Mutating a minibinder against a DUF148 domain-containing protein from Onchocercidae

Target sequence: MGNYAPEKGIFGEELLKHPSGFKLLNEKVRKRSFELVDKIVNRKCDKKVVEVFDDLSNEICSAADLAECVRNMHSIKEFSTAAEESMKDFTELVESLNTRSDLYKALKDSLEAESSSLTDIDKRTALLFLDDFEQAGVNLPQTQDKLSTEVISLIWIECYVDS

Starting binder: SDRFKRKFLRYVLERMDFRARQYFFKYVSEIVSAAAARTGSGDNGFTEEVYLELRSLLLEVLKNKKATPRLKERIRKWLRFMKEAYEERNQ

A model of the two together, with the target as the first chain:
């Protein structure tokens, strides 16, 4: 077990009293993410679709940022190792979401259906999400899942290796 | 290092928050690794110099009116995490 676990968990995160808490964090984030995905694909959003996409992105990134901070900065190896495994799981989640054509279609349709209520910021945000989907190849007609996975992996690897 | 800072700031200004995040943590990994190599200690390189460098960069983003509110909130969390990690390391 790590040398020190704060009473409230590292960085005040209740789930992170022990390195194994990262597994629980990933499960919590995955569950919350799929609740938002369900709202998007089944047209159950109680606000603009792009805002729910932004909430989905924030849910994942807030936890992934925590894992990245621990991985690079924490002095206790067991926490750093658990954070690295957590980042792999978040990466897989993001890659799986970027290959979902139903998410892509929902966002694309919302630009037209909600056009009168979208601000300039909303439109730019939506275009950035659509760009991420299209870079993953979700709109390609053949072998989408394989191509999309390879593109995402290459971009991710390039960011970490090209240094 | 200025190359990474410029690219990070560009992503911030273009509101590419996910890519800004990616480049920030790539930069973190590189400067932590470089500092560890310079000290020869075998411990990670999250030194005072590295902490102050990263802190300075993030504070500049917080002053920028074009950075999104959600990114600024995320950066405030990064600053809190870094401070806590640095203080624990010095106990």
């Amino acid at each position: 077990m790590g040398n020190y676990a704060p009473e409230k968990g590292i960085f005040g995160e209740e789930l992170l009293k022990h390195p194994s808490g990262f597994k629980l964090l990933n499960e919590k984030v995955r569950k919350r993410s799929f609740e938002l995905v369900d709202k998007i694909v089944n047209r159950k959003c109680d606000k603009k679709v792009v805002e729910v996409f932004d909430d989905l992105s924030n849910e994942i990134c807030s936890a992934a940022d925590l894992a990245e901070c621990v991985r690079n900065m924490h002095s206790i190896k067991e926490f750093s190792t658990a954070a690295e495994e957590s980042m792999k799981d978040f990466t897989e989640l993001v890659e799986s979401l970027n290959t979902r054509s139903d998410l892509y279609k929902a966002l694309k349709d919302s630009l037209e259906a909600e056009s009168s209520s979208l601000t300039d910021i909303d439109k730019r945000t939506a275009l950035l999400f659509l760009d991420d989907f299209e870079q993953a190849g979700v709109n390609l007609p053949q072998t989408q899942d394989k191509l999309s996975t390879e593109v995402i992996s290459l971009i991710w690897i390039e960011c970490y290796v090209d240094s | 290092s200025d190359r990474f800072k410029r690219k990070f700031l560009r992503y911030v200004l273009e509101r590419m928050d996910f890519r800004a995040r990616q480049y920030f943590f790539k930069y973190v990994s590189e400067i932590v690794s470089a500092a560890a190599a310079r000290t020869g200690s075998g411990d990670n390189g999250f030194t005072e110099e590295v902490y102050l460098e990263l802190r300075s960069l993030l504070l500049e983003v917080l002053k920028n009116k074009k950075a999104t509110p959600r990114l600024k909130e995320r950066i405030r969390k990064w600053l809190r995490f870094m401070k806590e990690a640095y203080e624990e390391r010095n106990q």

All structures and binding outcomes here were computed, and none were measured.

The first candidate combined R21M and K26I in binder helix 2. R21 lay against target C61, A64 and D65, forming a salt bridge with D65, while K26 only grazed the target. Introducing the pair left predicted binding about level. The binder shifted, M21 packed against target A64 and E68, and I26 made no lasting contact. A new bridge from binder R15 to target D132 may have offset the losses.

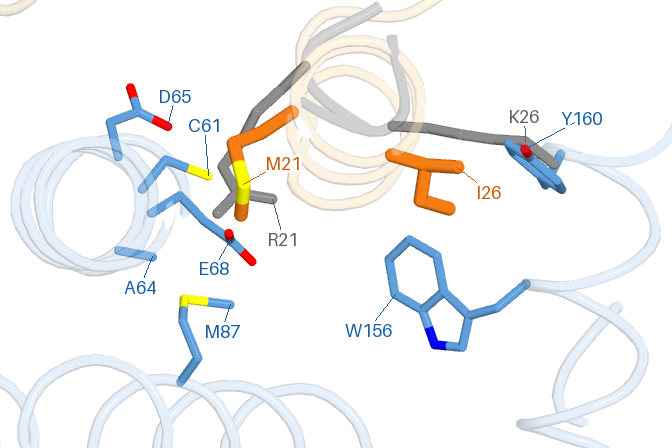
R21M and K26I near target A64, D65 and E68, with old side chains gray, new ones orange and target residues blue. In every panel, a dashed line is a polar contact in that particular model; a bond that most other predictions lack is treated as absent in the text.

R15A and V28P altered a loop arginine resting on target I121 and a helix 2 valine against target N72. This variant was predicted to bind far worse, with no reliable placement. Proline disrupts helices, making it a plausible but unisolated cause.

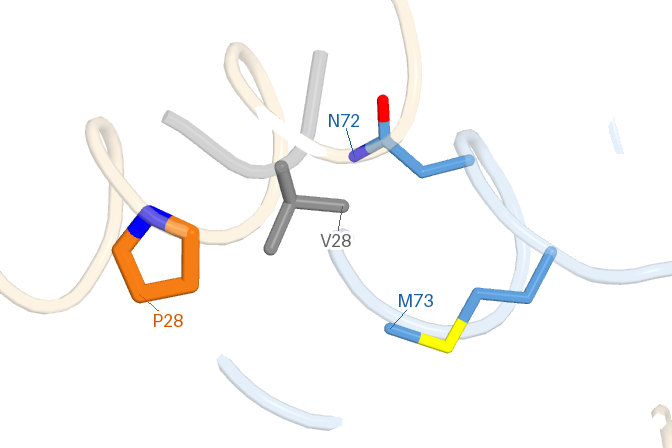
V28P overlaid on the earlier pose, beside target N72 and M73.

F25V and V28A shrank neighboring helix 2 side chains, which covered target D65, E68 and C69, and N72, respectively. In the prediction, this seemed to hurt binding badly. No convincing complex emerged, perhaps because the smaller residues left that surface unfilled.

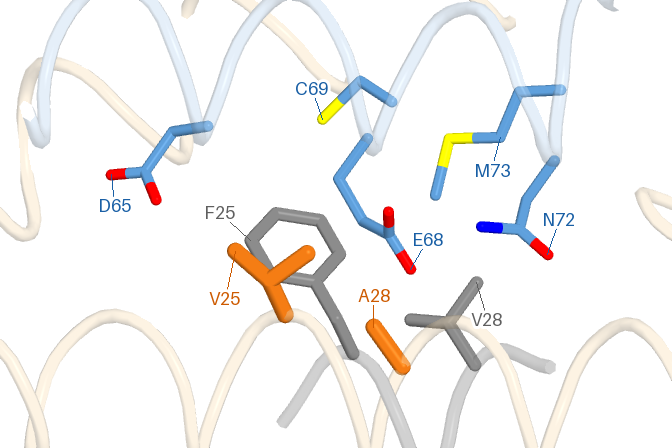
F25V and V28A with target D65, E68, C69 and N72.

F25R replaced the same ring, alongside F81L in helix 4, where F81 met target F11, L66 and C69. The result was a steep decline in predicted binding and an uncertain pose. Removing both aromatics probably undermined the packing around target C69.

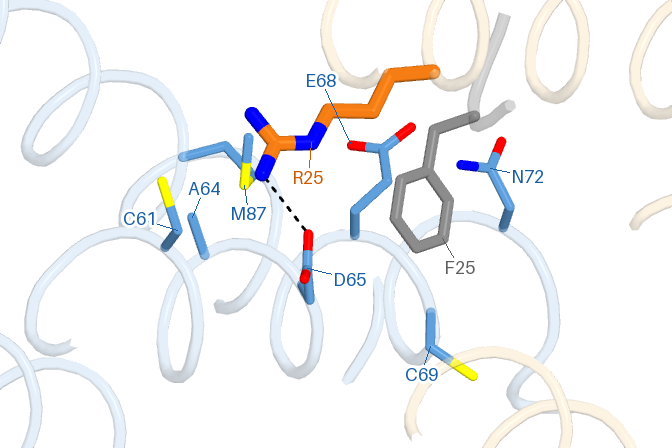
F25R among target D65, E68 and C69.

Next came F4T, R19K and W78Y. Binder F4 had no regular partner, R19 bridged to target D131 and D132, and W78 packed on and hydrogen-bonded to target D65. The variant was expected to bind about equally. The pose moved and K19 lost the bridges, but Y78 preserved both interactions, as suits another aromatic hydrogen-bond donor.

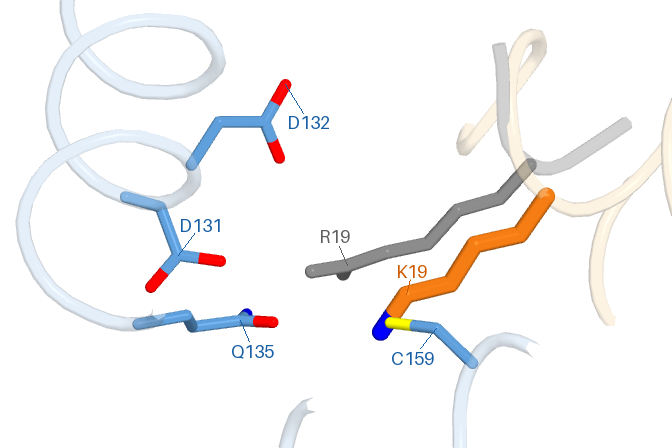
R19K with target D131, D132 and Q135.

Q22N and S29D changed helix 2 residues that brushed target W156 and C159, and N72, respectively. Modelling suggested that they helped binding, and this candidate became the baseline. N22 packed against target I157, D29 formed a salt bridge with target R71, and binder R19 traded target D132 for E158. The added charge pair was an attractive explanation, though neither mutation was tried alone.

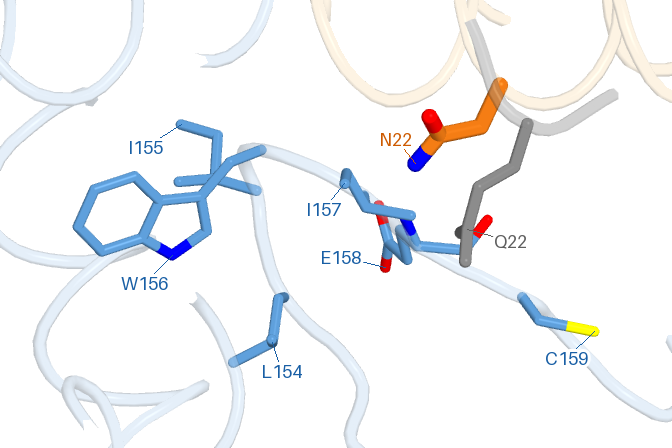
Q22N beside target W156, I157 and C159.

V32S and R74Y replaced a helix 2 valine skimming target N72 and a helix 4 arginine hydrogen-bonded to target N58. Introducing them brought a large drop in predicted binding, with no dependable pose. Tyrosine may have been a poor substitute for a flexible cation near target N58 and D65.

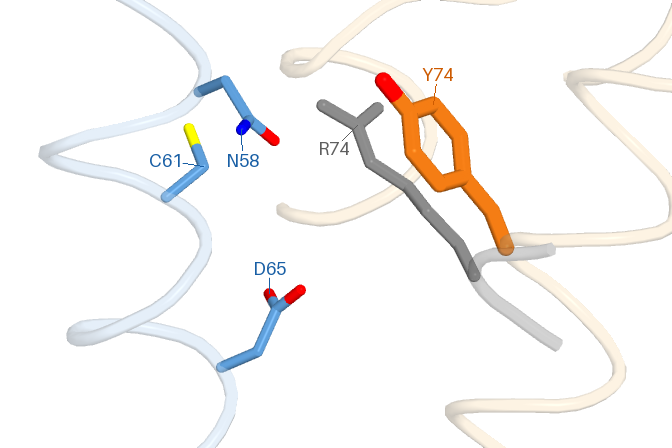
R74Y with target N58, C61 and D65.

R15H, R70L and R74N removed arginines that, in the baseline, grazed target R124, bridged to D54 and bonded to N58, respectively. The variant was computed to bind far worse. The binder shifted and none of the replacements held a contact, suggesting that this acidic stretch of the target favored long, positive side chains.

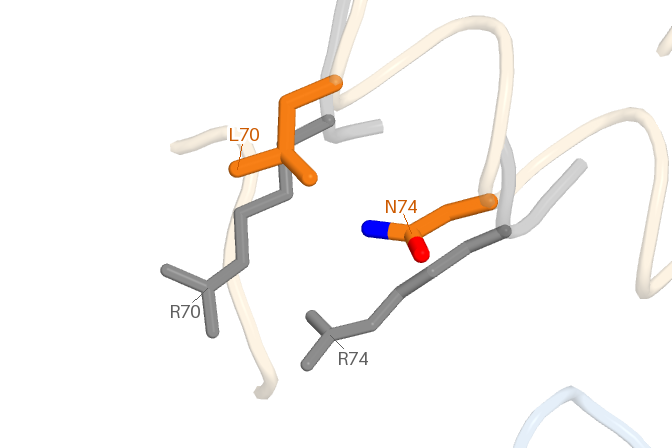
R70L and R74N, with the old binder overlaid on the new pose and no target residue close enough to draw.

E88W enlarged a helix 4 residue that only just reached target H74. It appeared to hurt modelled binding. W88 packed against target Y4 and P6, so added contact did not guarantee improvement; possibly the bulky ring fitted poorly beside H74.

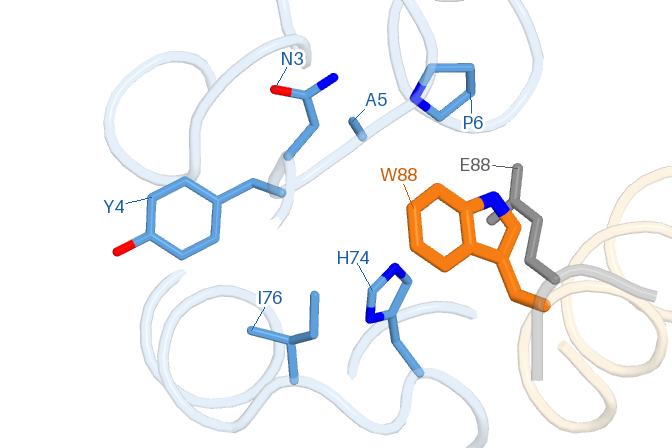
E88W near target Y4, P6, H74 and I76.

M16F and R21H replaced a loop methionine on target L128 and the arginine paired with target D65. Predicted binding scarcely changed. In a shifted pose, F16 merely grazed target S57, while H21 hydrogen-bonded to D65 and packed against A64, E68 and M87, perhaps compensating for the lost salt bridge.

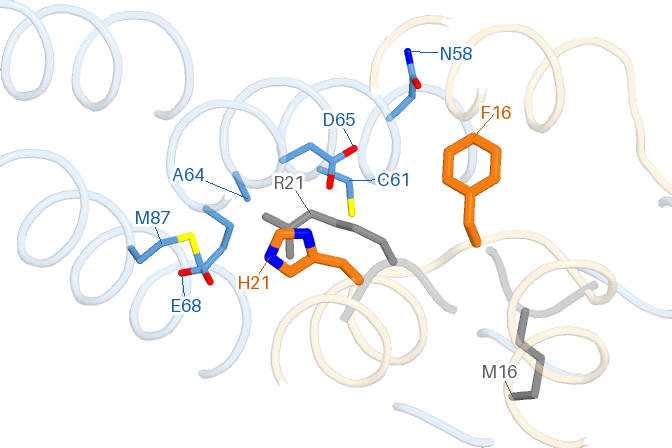
R21H and M16F near target A64, D65, E68 and M87, with the old binder overlaid on the new pose.

M82E and E84L changed helix 4 residues lying against target M73 and F11, respectively. This variant was expected to bind much worse, and its placement was unresolved. Putting a charge against methionine was a likely cost, although E84L could have contributed.

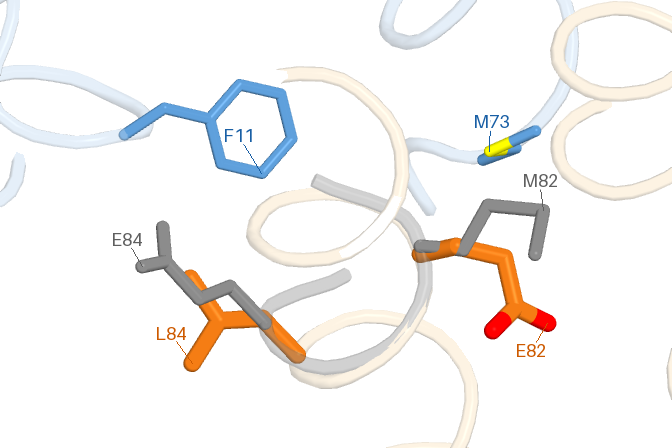
E84L and M82E overlaid on the earlier pose, with target F11 and M73.

F81W enlarged the helix 4 ring nestled among target F11, L66 and C69. It seemed to help in the prediction and was carried into the baseline. W81 kept those partners and also reached target D65, although binder R19 lost its bridge to E158. The broader ring probably filled this largely hydrophobic site better.

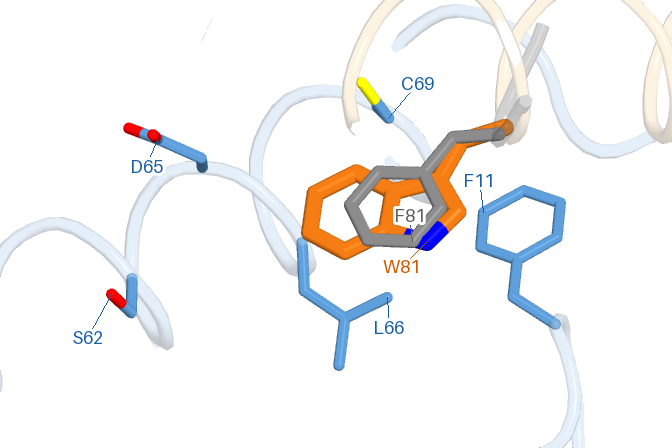
F81W among target F11, D65, L66 and C69.

Y23F, F25E and R74H altered a binder tyrosine with no steady partner, the ring over target D65, E68 and C69, and the arginine bonded to target N58. Together they caused a sharp fall in computed binding, leaving no credible pose. Glutamate would have faced target acids, and histidine lacks arginine's reach and dependable charge.

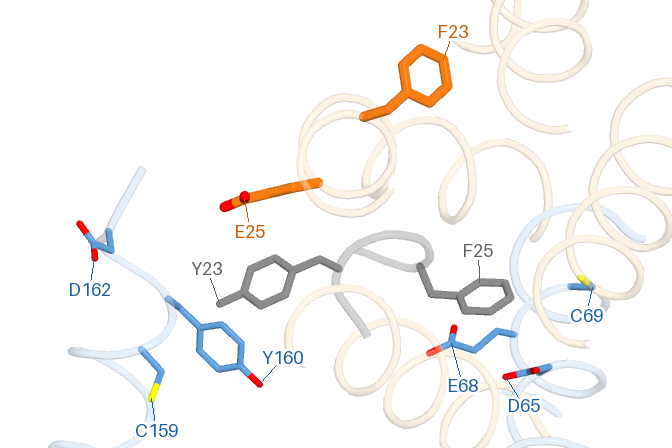
F25E and Y23F overlaid on the earlier pose, with target D65, E68, C69 and Y160.

K7H, D29F and F46Y replaced a helix 1 lysine grazing target D162 and S163, the aspartate paired with target R71, and a loop ring on target M73. The variant was predicted to bind worse. The pose shifted: Y46 stayed on M73, H7 had no stable contact, and F29 only brushed target N72. Losing the R71 bridge may have mattered.

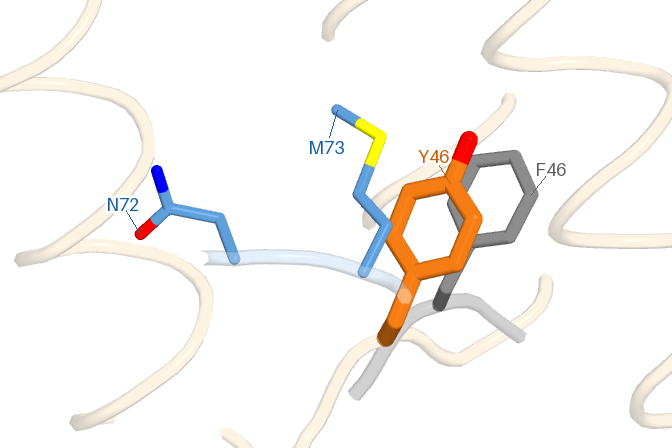
F46Y beside target N72 and M73.

R6K changed a helix 1 residue without a target partner, while N44V removed a loop hydrogen bond to the backbone of target H74. The pair looked neutral for predicted binding. Neither replacement engaged the target, but binder R89 bonded to the backbone of M73 and H74, possibly making up the difference.

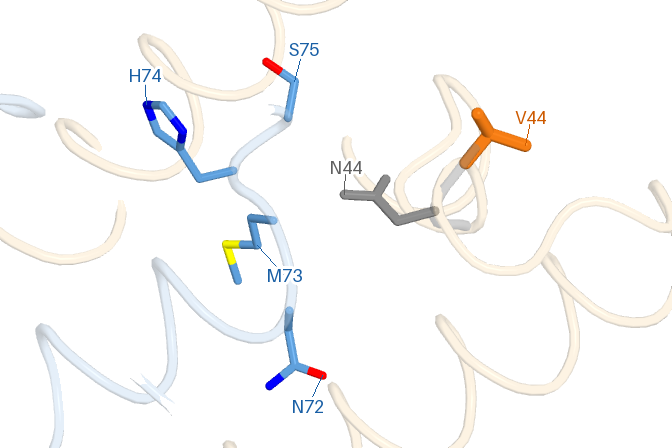
N44V near target M73, H74 and S75.

M16D and E88F changed the loop residue on target L128 and the glutamate at the edge of target H74. Introducing them improved predicted binding, and both joined the baseline. D16 remained on L128, while F88 packed against H74 and I76. Phenylalanine may have suited that spot better than tryptophan, though M16D could also have earned the gain.

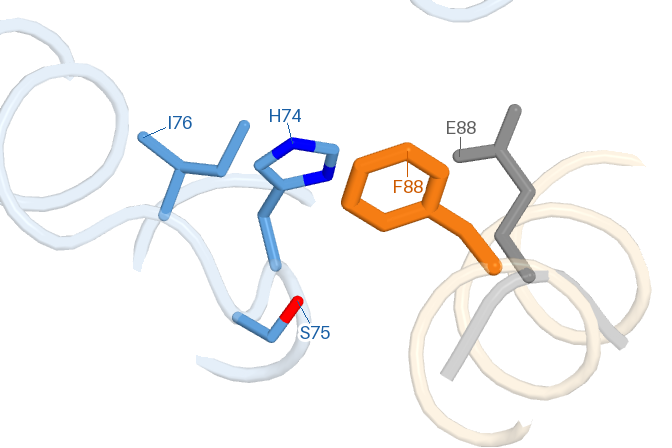
E88F with target H74, S75 and I76.

D2S, F18N and W78Y altered a binder aspartate with no regular contact, a helix 2 ring on target C61, and the tryptophan bonded to target D65. The variant was expected to bind better and became the baseline. S2 stayed unengaged, Y78 retained the D65 interactions, and N18 hydrogen-bonded to target S57. That new bond offered a plausible reason, but no variant isolated it.

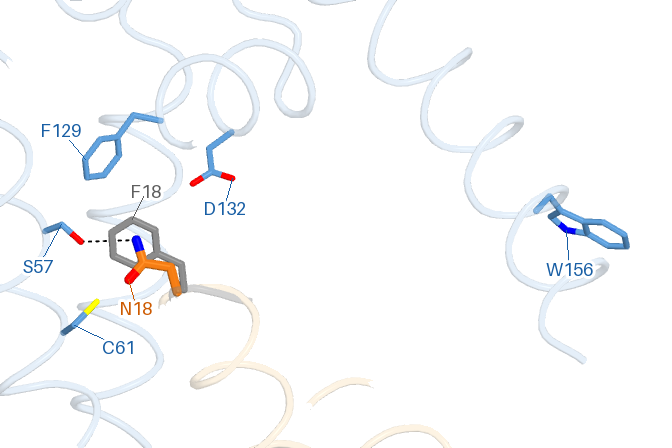
F18N near target S57, C61 and W156.

F88Y added a hydroxyl to the ring against target H74 and I76. It seemed neutral in the prediction, so F88 stayed. Y88 kept both partners and also touched target Y4, suggesting that the shared ring mattered more than the hydroxyl.

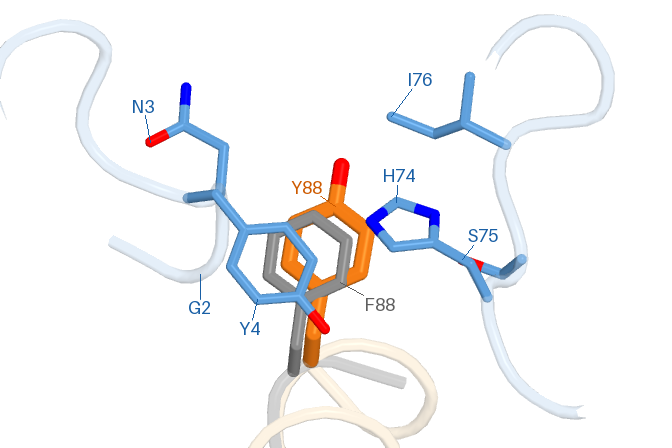
F88Y with target Y4, H74 and I76.

The best design carried D2S, M16D, F18N, Q22N, S29D, W78Y, F81W and E88F, and was predicted to bind far better than the start, with a confidently modelled interface.

Final binder: SSRFKRKFLRYVLERDDNRARNYFFKYVDEIVSAAAARTGSGDNGFTEEVYLELRSLLLEVLKNKKATPRLKERIRKYLRWMKEAYEFRNQ

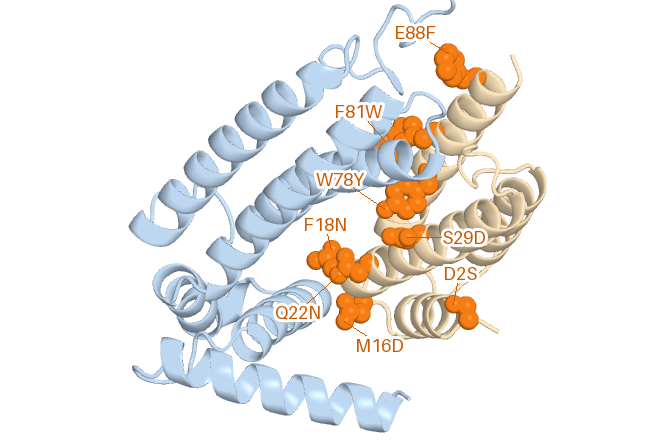
The final complex, with the target pale blue, the binder pale orange and side chains differing from the start as orange spheres.

The predictions favored an interface carried by binder helices 2 and 4, with an aromatic center: F25 over target D65, E68 and C69, and tryptophan at 81 among target F11, L66 and C69. Position 78 accepted tryptophan or tyrosine as a donor to target D65. Binder V28 against target N72, and F46 and M82 against target M73, extended the packing. At 88, phenylalanine or tyrosine suited target H74 and I76.

Around that center, the predictions favored matched polar partners: binder R70 with target D54, R74 with N58, D29 with R71, and N18 with S57. Binder positions 19, 21 and 44 appeared more forgiving. The changes to avoid were tryptophan at 88 and, on the evidence of combined mutations only, shrinking or charging F25, placing proline or alanine at 28, putting an acid at 82, and replacing R74.